User: Which surface of the DUF2225 domain-containing protein from Bacillota does this nanobody cover?

Target: MDFLYDNSMGCLFCIKTFKTKKPRLSRLPVRARDTDFYLRYEYVNPYVYEAVVCPHCAMAFTDKFAPLSDRSRAILQDSYIKQAQQEDFSGPRSLEQGIRSLKLALICASLISESPPVFTGLCMRIAWLNRELGNQAEELQFLKRAYDAYAYIYSEVRFDEFKISESNLLHMLAELSCRLNEPDRARKWFGSLFMLNDQDYRFLNEARDRWLDYKETLKK

Starting nanobody: QVQLQESGGGLVAAGGSLRLSCAASGNLNVFLELGWYRQAPGKERELVASIQNYAPPEYADSVKGRFTISRDNAKNTVYLAMASLKPEDTAVYYCAAINAWKLLPTDPALIKYNYWGQGTQVTVSS

In silico complex, binder last:
Amino acid sequence: MDFLYDNSMGCLFCIKTFKTKKPRLSRLPVRARDTDFYLRYEYVNPYVYEAVVCPHCAMAFTDKFAPLSDRSRAILQDSYIKQAQQEDFSGPRSLEQGIRSLKLALICASLISESPPVFTGLCMRIAWLNRELGNQAEELQFLKRAYDAYAYIYSEVRFDEFKISESNLLHMLAELSCRLNEPDRARKWFGSLFMLNDQDYRFLNEARDRWLDYKETLKK
Amino acid sequence: QVQLQESGGGLVAAGGSLRLSCAASGNLNVFLELGWYRQAPGKERELVASIQNYAPPEYADSVKGRFTISRDNAKNTVYLAMASLKPEDTAVYYCAAINAWKLLPTDPALIKYNYWGQGTQVTVSS
């Protein structure tokens, strides 16, 4: 059974084409979903392949990256391209290679001032893959970075510009507060989430159950 | 290669104000974190304020409400606005930064701050 295929694409920086593995998501059953929405697939972990790395110039990016401006291109040239080692990401990847590719994409995103949702998405993927490895210290470090970026997005009050729903944002802030063991923050964010109107009933019930479960852990 | 240069220190009376500047030789986006530290005579260097991409600023408890960190990306400069200064704020103030490449450390005990300025003296007279 072939769960990966070669995809031809153009590099955002050097424009040259290259091949990279992509998962066949339609052939990958979901086994479970973690409370922070990490989907656990069978056979292949598709998050391992979300960041692509150009074999010609080493730029790392995802399909969520915007086209490069002239300013962003100059910053990448000076601060990333000159220092990057060329590495082979063309074949099947380990979890460690997946994490490395995502971290390279996070460096590129930071250098070019990518949107906050792109930054948070990369932090969450890095945290999830570290959870798979059992590397709790690294997982928590990147959950903290994601929490801070989600809180920043919320403070801007421009959810449609960032293409994230307020209910999903509040759920993530509440969930990450639990995982970071910040009970006062969790109480605040769950409270805000439960005050929203016009929400999916099943979604709210899952959030209520999560809040109750977390409160039980605090009694110990 | 990137250099940090502090300025704006000096002598000021208690209750007064100063603004410190830290000019970087390159684009501030190359840094995950930028911050101000201070070291008083005979004491250890301590964090005063830090600013990260995609996060609100953080402050030491001793300066909250009196100091404000900010950045001007067009000028590649980080500022520390200091108000209601006290004699206890007397110290050498250092600009510090962590490069984005720290996301790929090979050593788990790596130091968070890669770059330091030379320092600027702030003296608050009673």

Expert: A mostly helical face, with hydrophobic side chains such as Y80, I107, L111 and F142, the charged R145 and D148, and a loop around E114. Numbering runs sequentially along each chain, with no antibody scheme. All structures and binding effects here are a model's predictions, presumably reasonable but not measured.

User: What does Y54->I/W101->K do to the nanobody?

Expert: It ranks far worse than the start. Y54 in CDR2 normally rests on target P116, F119 and A149, and W101 in CDR3 on a patch including target Y80 and I107. The mutant has no reliable pose, so neither lost ring can be singled out.

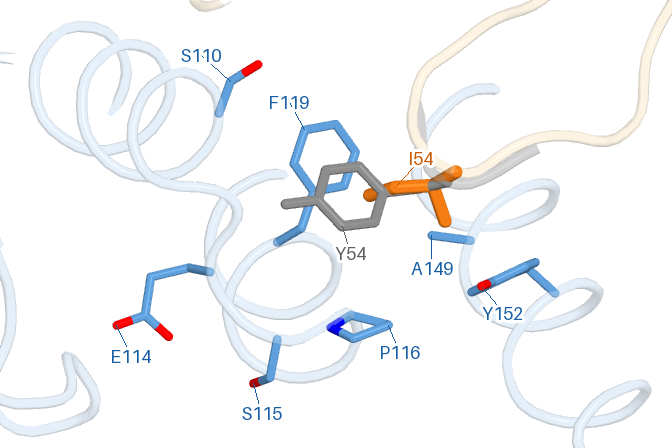
Y54->I overlaid on the earlier pose near target P116 and F119, with the old side chain gray, the new orange and target residues blue. Each close-up shows one of several predicted models, with close polar atoms joined by dashes; some don't hold up in repeat predictions, and the text doesn't count them.

User: And P56->L?

Expert: This is predicted to strengthen binding and becomes the running best. The CDR2 proline has no lasting contact, whereas leucine reaches target Y152, S155 and E156, probably burying more surface. Binder N53 also gains a hydrogen bond to target S110.

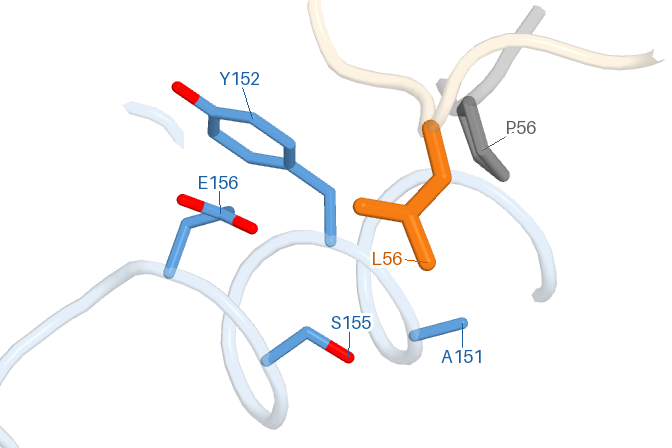
P56->L with target Y152, S155 and E156.

User: How does Y54->M/L103->D fare on that background?

Expert: It is expected to hurt badly. Binder L103, in CDR3, sits against target L106, I107 and F142, a greasy site that seems ill suited to aspartate. But Y54's ring goes too, and no dependable pose separates the effects.

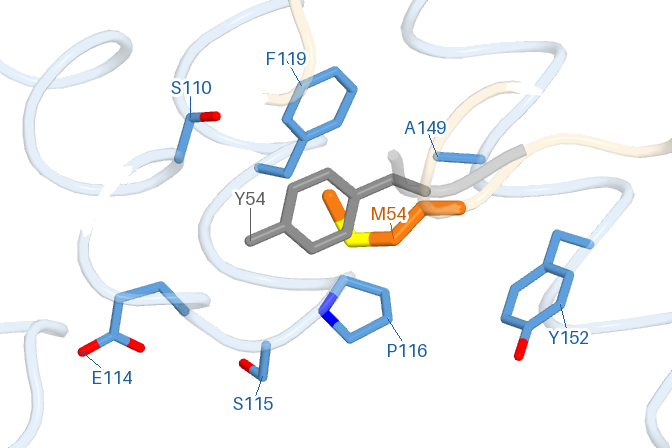
Y54->M with target E114, P116 and F119.

User: What about L32->R/L103->T?

Expert: The pair ranks far worse. In CDR1, L32 only grazes the target, while arginine presses against the like-charged target R145. Threonine gives up L103's hydrophobic contacts, and the salt bridge from binder E33 to R145 disappears. Repulsion and lost packing may both contribute.

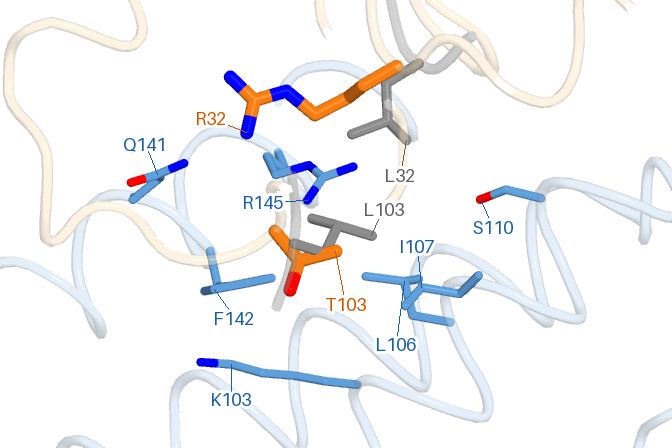
L32->R/L103->T with target L106, I107, F142 and R145.

User: Y54->L/L103->V?

Expert: The prediction is sharply diminished binding, with no trustworthy pose. Both side chains stay hydrophobic but shrink, so greasiness alone seems insufficient at one or both sites.

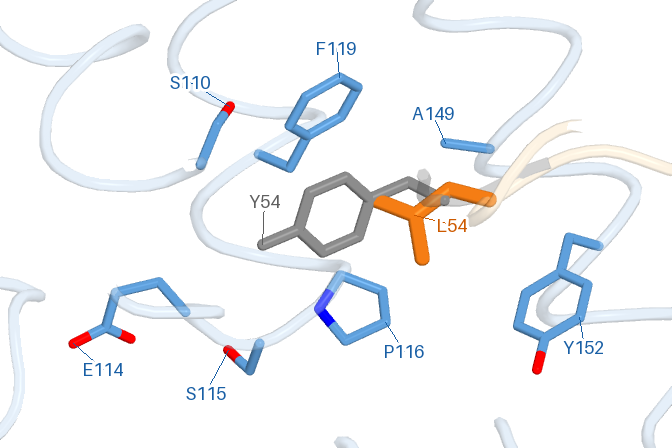
Y54->L with target E114, P116 and F119.

User: What happens with A55->M/L103->E?

Expert: Binding is predicted to weaken greatly. In CDR2, methionine leans on target D148, which alanine only brushes. Glutamate forms a salt bridge with target R145 but leaves L106 and I107. The pose shifts and binder N29 loses its hydrogen bonds, losses the new bridge apparently cannot repay.

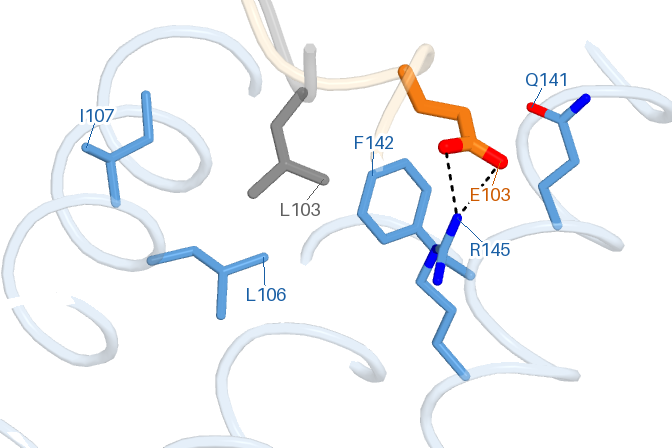
L103->E with target Q141, F142 and R145.

User: And L56->Y?

Expert: It ranks worse. Tyrosine keeps target Y152 and S155 and hydrogen-bonds to E156, but the binder's E33 salt bridge and N53 hydrogen bond vanish. The rigid ring may seat the binder less comfortably.

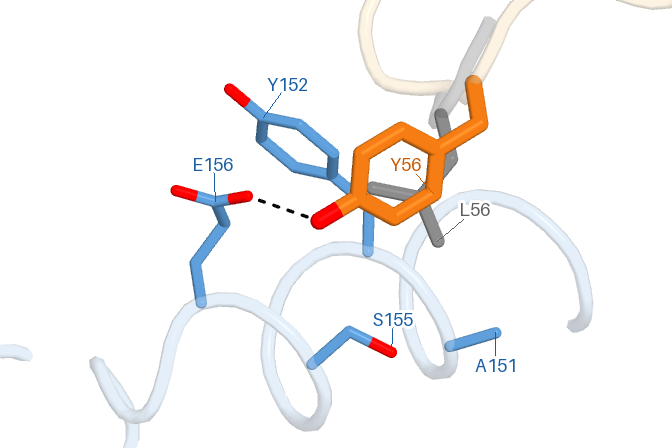
L56->Y with target Y152, S155 and E156.

User: L56->R?

Expert: The ranking is about level, so leucine stays. Arginine's long stem still lies on target Y152 and S155, though it no longer covers E156. The same E33 and N53 links disappear, so their loss alone cannot explain the tyrosine result.

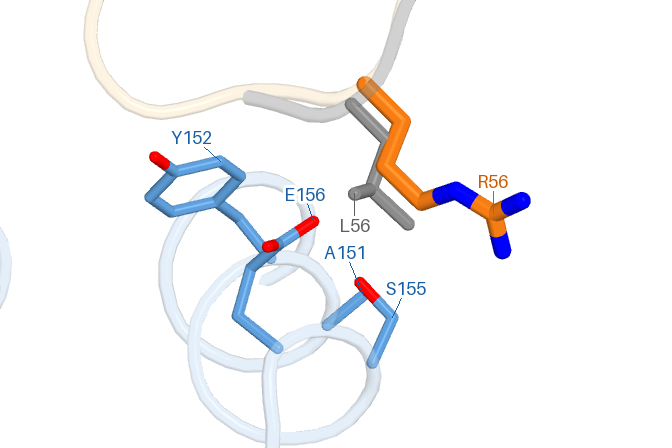
L56->R with target Y152, S155 and E156.

User: How about A55->W/E58->W?

Expert: These are expected to hurt severely. In CDR2, A55 skims target D148 and Y152, and E58 lies near the like-charged D148. Two bulky rings may crowd this edge, but without a credible pose that is conjecture.

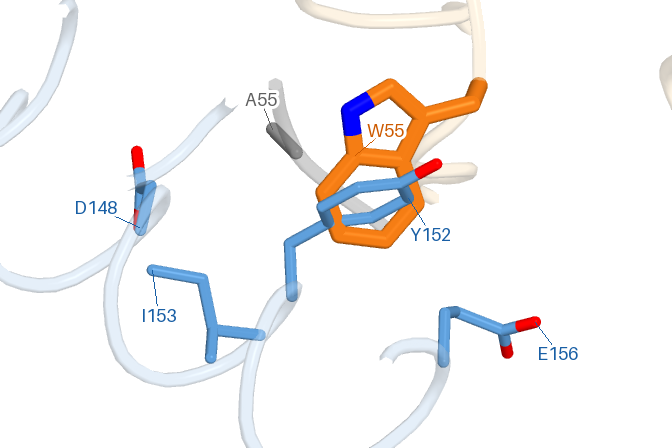
A55->W overlaid on the earlier pose near target D148 and Y152.

User: What does W101->V do?

Expert: It is predicted to diminish binding. Tryptophan hydrogen-bonds to the backbone of target S79 and covers Y80, Q83, A84, L104 and I107. Valine holds no lasting contact, probably because it is too short.

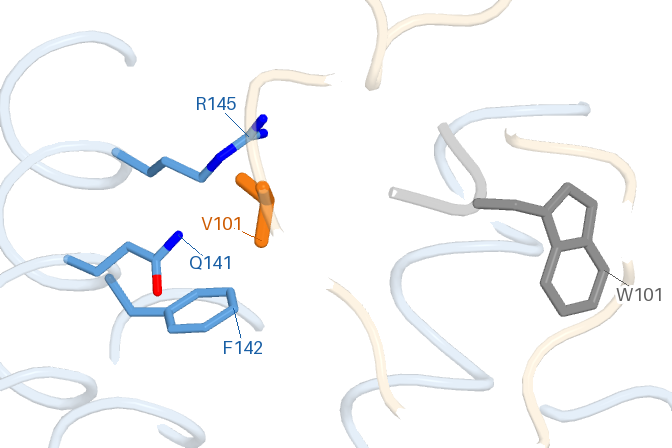
W101->V near target Q141, F142 and R145, with the old binder overlaid on the new pose.

User: And L103->V/L104->F?

Expert: This mutant ranks far worse. Valine keeps only target I107, losing L106 and F142. Next along CDR3, binder L104 touches target K103, L104 and I107, while phenylalanine retains only target L104. Both seem to fit less well than leucine.

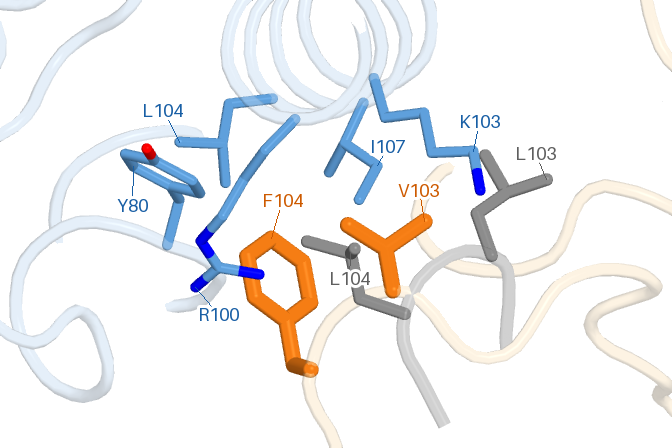
L103->V/L104->F near target K103, L104 and I107, with the old binder overlaid on the new pose.

User: W101->Y/L104->S?

Expert: Together they are predicted to weaken binding. The pose shifts, tyrosine leaves the target Y80 patch to hydrogen-bond with Q141, and small, polar serine merely grazes target I107. Either substitution could be unseating CDR3.

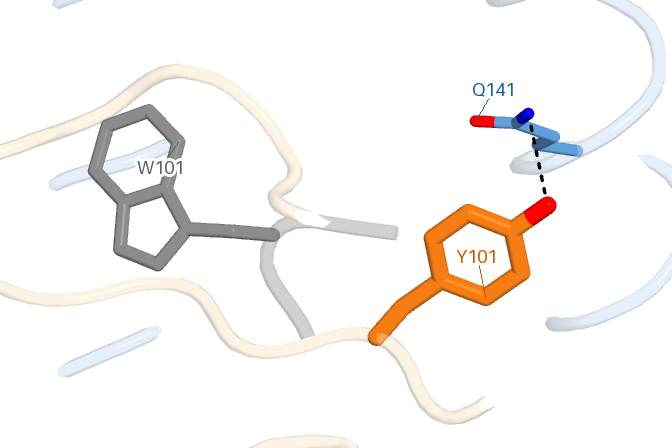
W101->Y near target Q141, with the old binder overlaid on the new pose.

User: What about A55->G/L103->F?

Expert: It ranks worse. Glycine skims the target as alanine does. Phenylalanine keeps target L106 and F142 and trades I107 for K103 and R145, while binder L56 slips off target S155. Ring bulk or a looser CDR2 could be responsible.

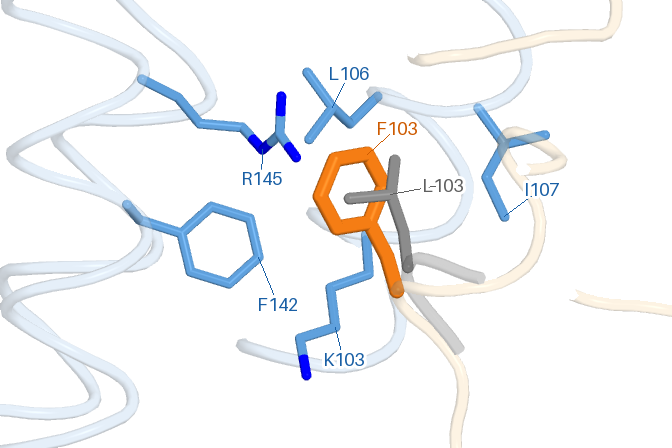
L103->F with target K103, L106, F142 and R145.

User: And W101->F/P105->A?

Expert: This pair is expected to help and becomes the running best. Phenylalanine keeps target Y80 and I107 without tryptophan's hydrogen bond, and binder A100 now meets I107. Position 105 in CDR3 has no lasting contact either way. Removing proline might relax the loop, but the contacts do not clearly explain the gain.

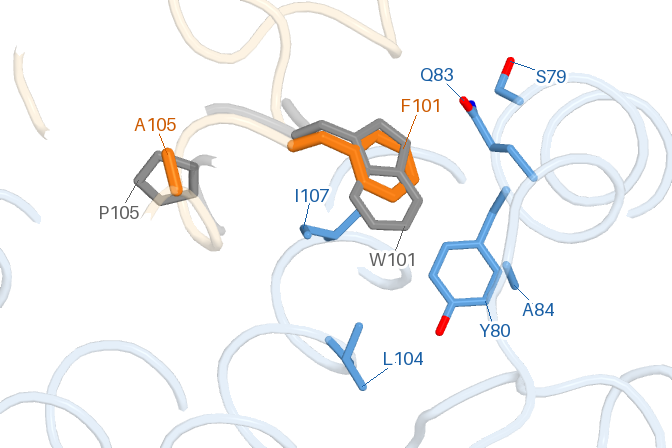
W101->F/P105->A with target S79, Y80 and I107.

User: What does Q52->R/A100->L add?

Expert: It is predicted to boost binding, and both substitutions carry forward. In CDR2, glutamine hardly touches the target, whereas arginine forms a salt bridge with target D148, despite nearby K144 and R145. In CDR3, leucine extends alanine's contact with target I107 to S110 and L111. Charge pairing, hydrophobic burial or both may account for it.

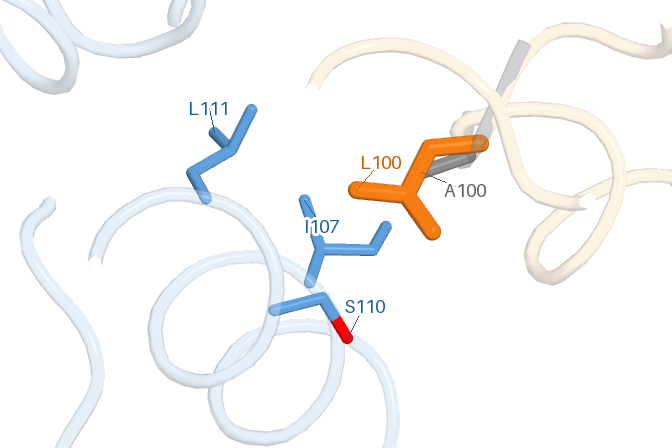
A100->L with target I107, S110 and L111.

User: L32->V/N99->S?

Expert: Little change is expected, so the running best stands. Binder L32 now rests on target R145, which the shorter valine only brushes. Position 99 in CDR3 has no lasting contact with either side chain.

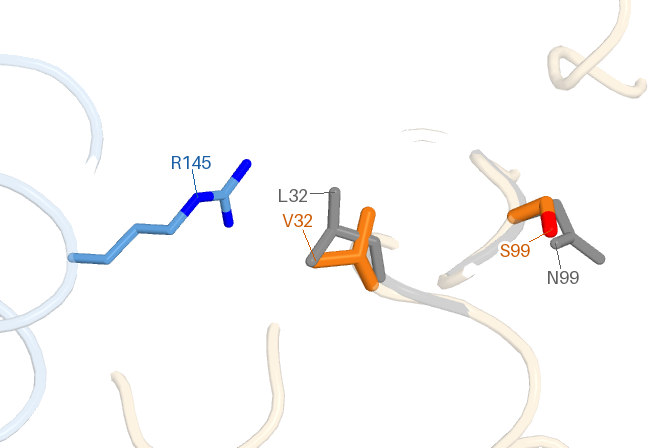
L32->V/N99->S with target R145.

User: And L32->M?

Expert: It ranks about the same and is not kept. Methionine also just brushes target R145, suggesting that leucine's packing there contributes little.

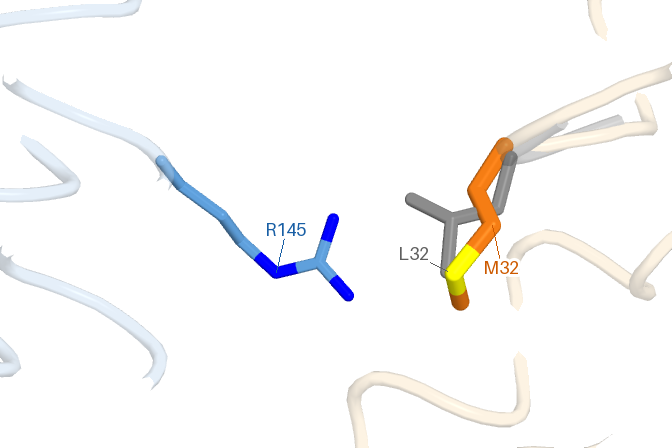
L32->M with target R145.

User: Which design comes out best overall?

Expert: The one carrying Q52->R/P56->L/A100->L/W101->F/P105->A, which ranks far better than the start and has a confidently predicted interface.

Final nanobody: QVQLQESGGGLVAAGGSLRLSCAASGNLNVFLELGWYRQAPGKERELVASIRNYALPEYADSVKGRFTISRDNAKNTVYLAMASLKPEDTAVYYCAAINLFKLLATDPALIKYNYWGQGTQVTVSS

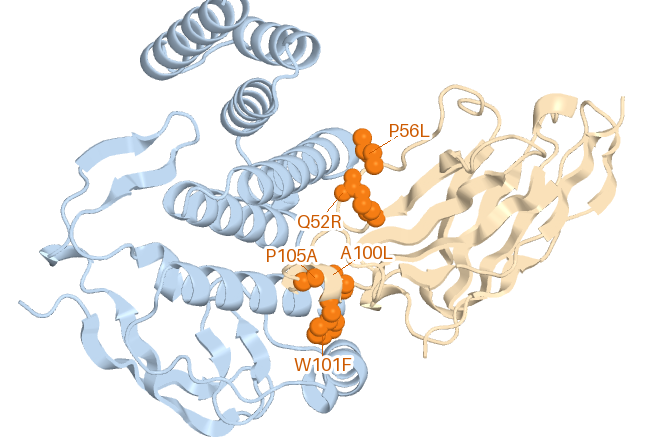
The final complex, with the target pale blue, the binder pale orange and side chains that differ from the start as orange spheres.

User: So what does this target want from a binder?

Expert: The predictions favor a hydrophobic CDR3 around target I107: leucine at binder 100, 103 and 104, and phenylalanine at 101 against target Y80, with alanine at 105. In CDR2 they favor tyrosine at 54 against target P116 and F119, leucine or arginine at 56 against Y152, and arginine at 52 beside D148. In CDR1, N29 and V30 hold the area around target L111, while 32 tolerates valine or methionine.

They disfavor valine at 101 and tyrosine at 56. Evidence from paired substitutions is less certain, but argues against replacing Y54, making 103 shorter or acidic, changing binder L104, adding bulk at 55 and 58, or placing arginine at 32 against target R145.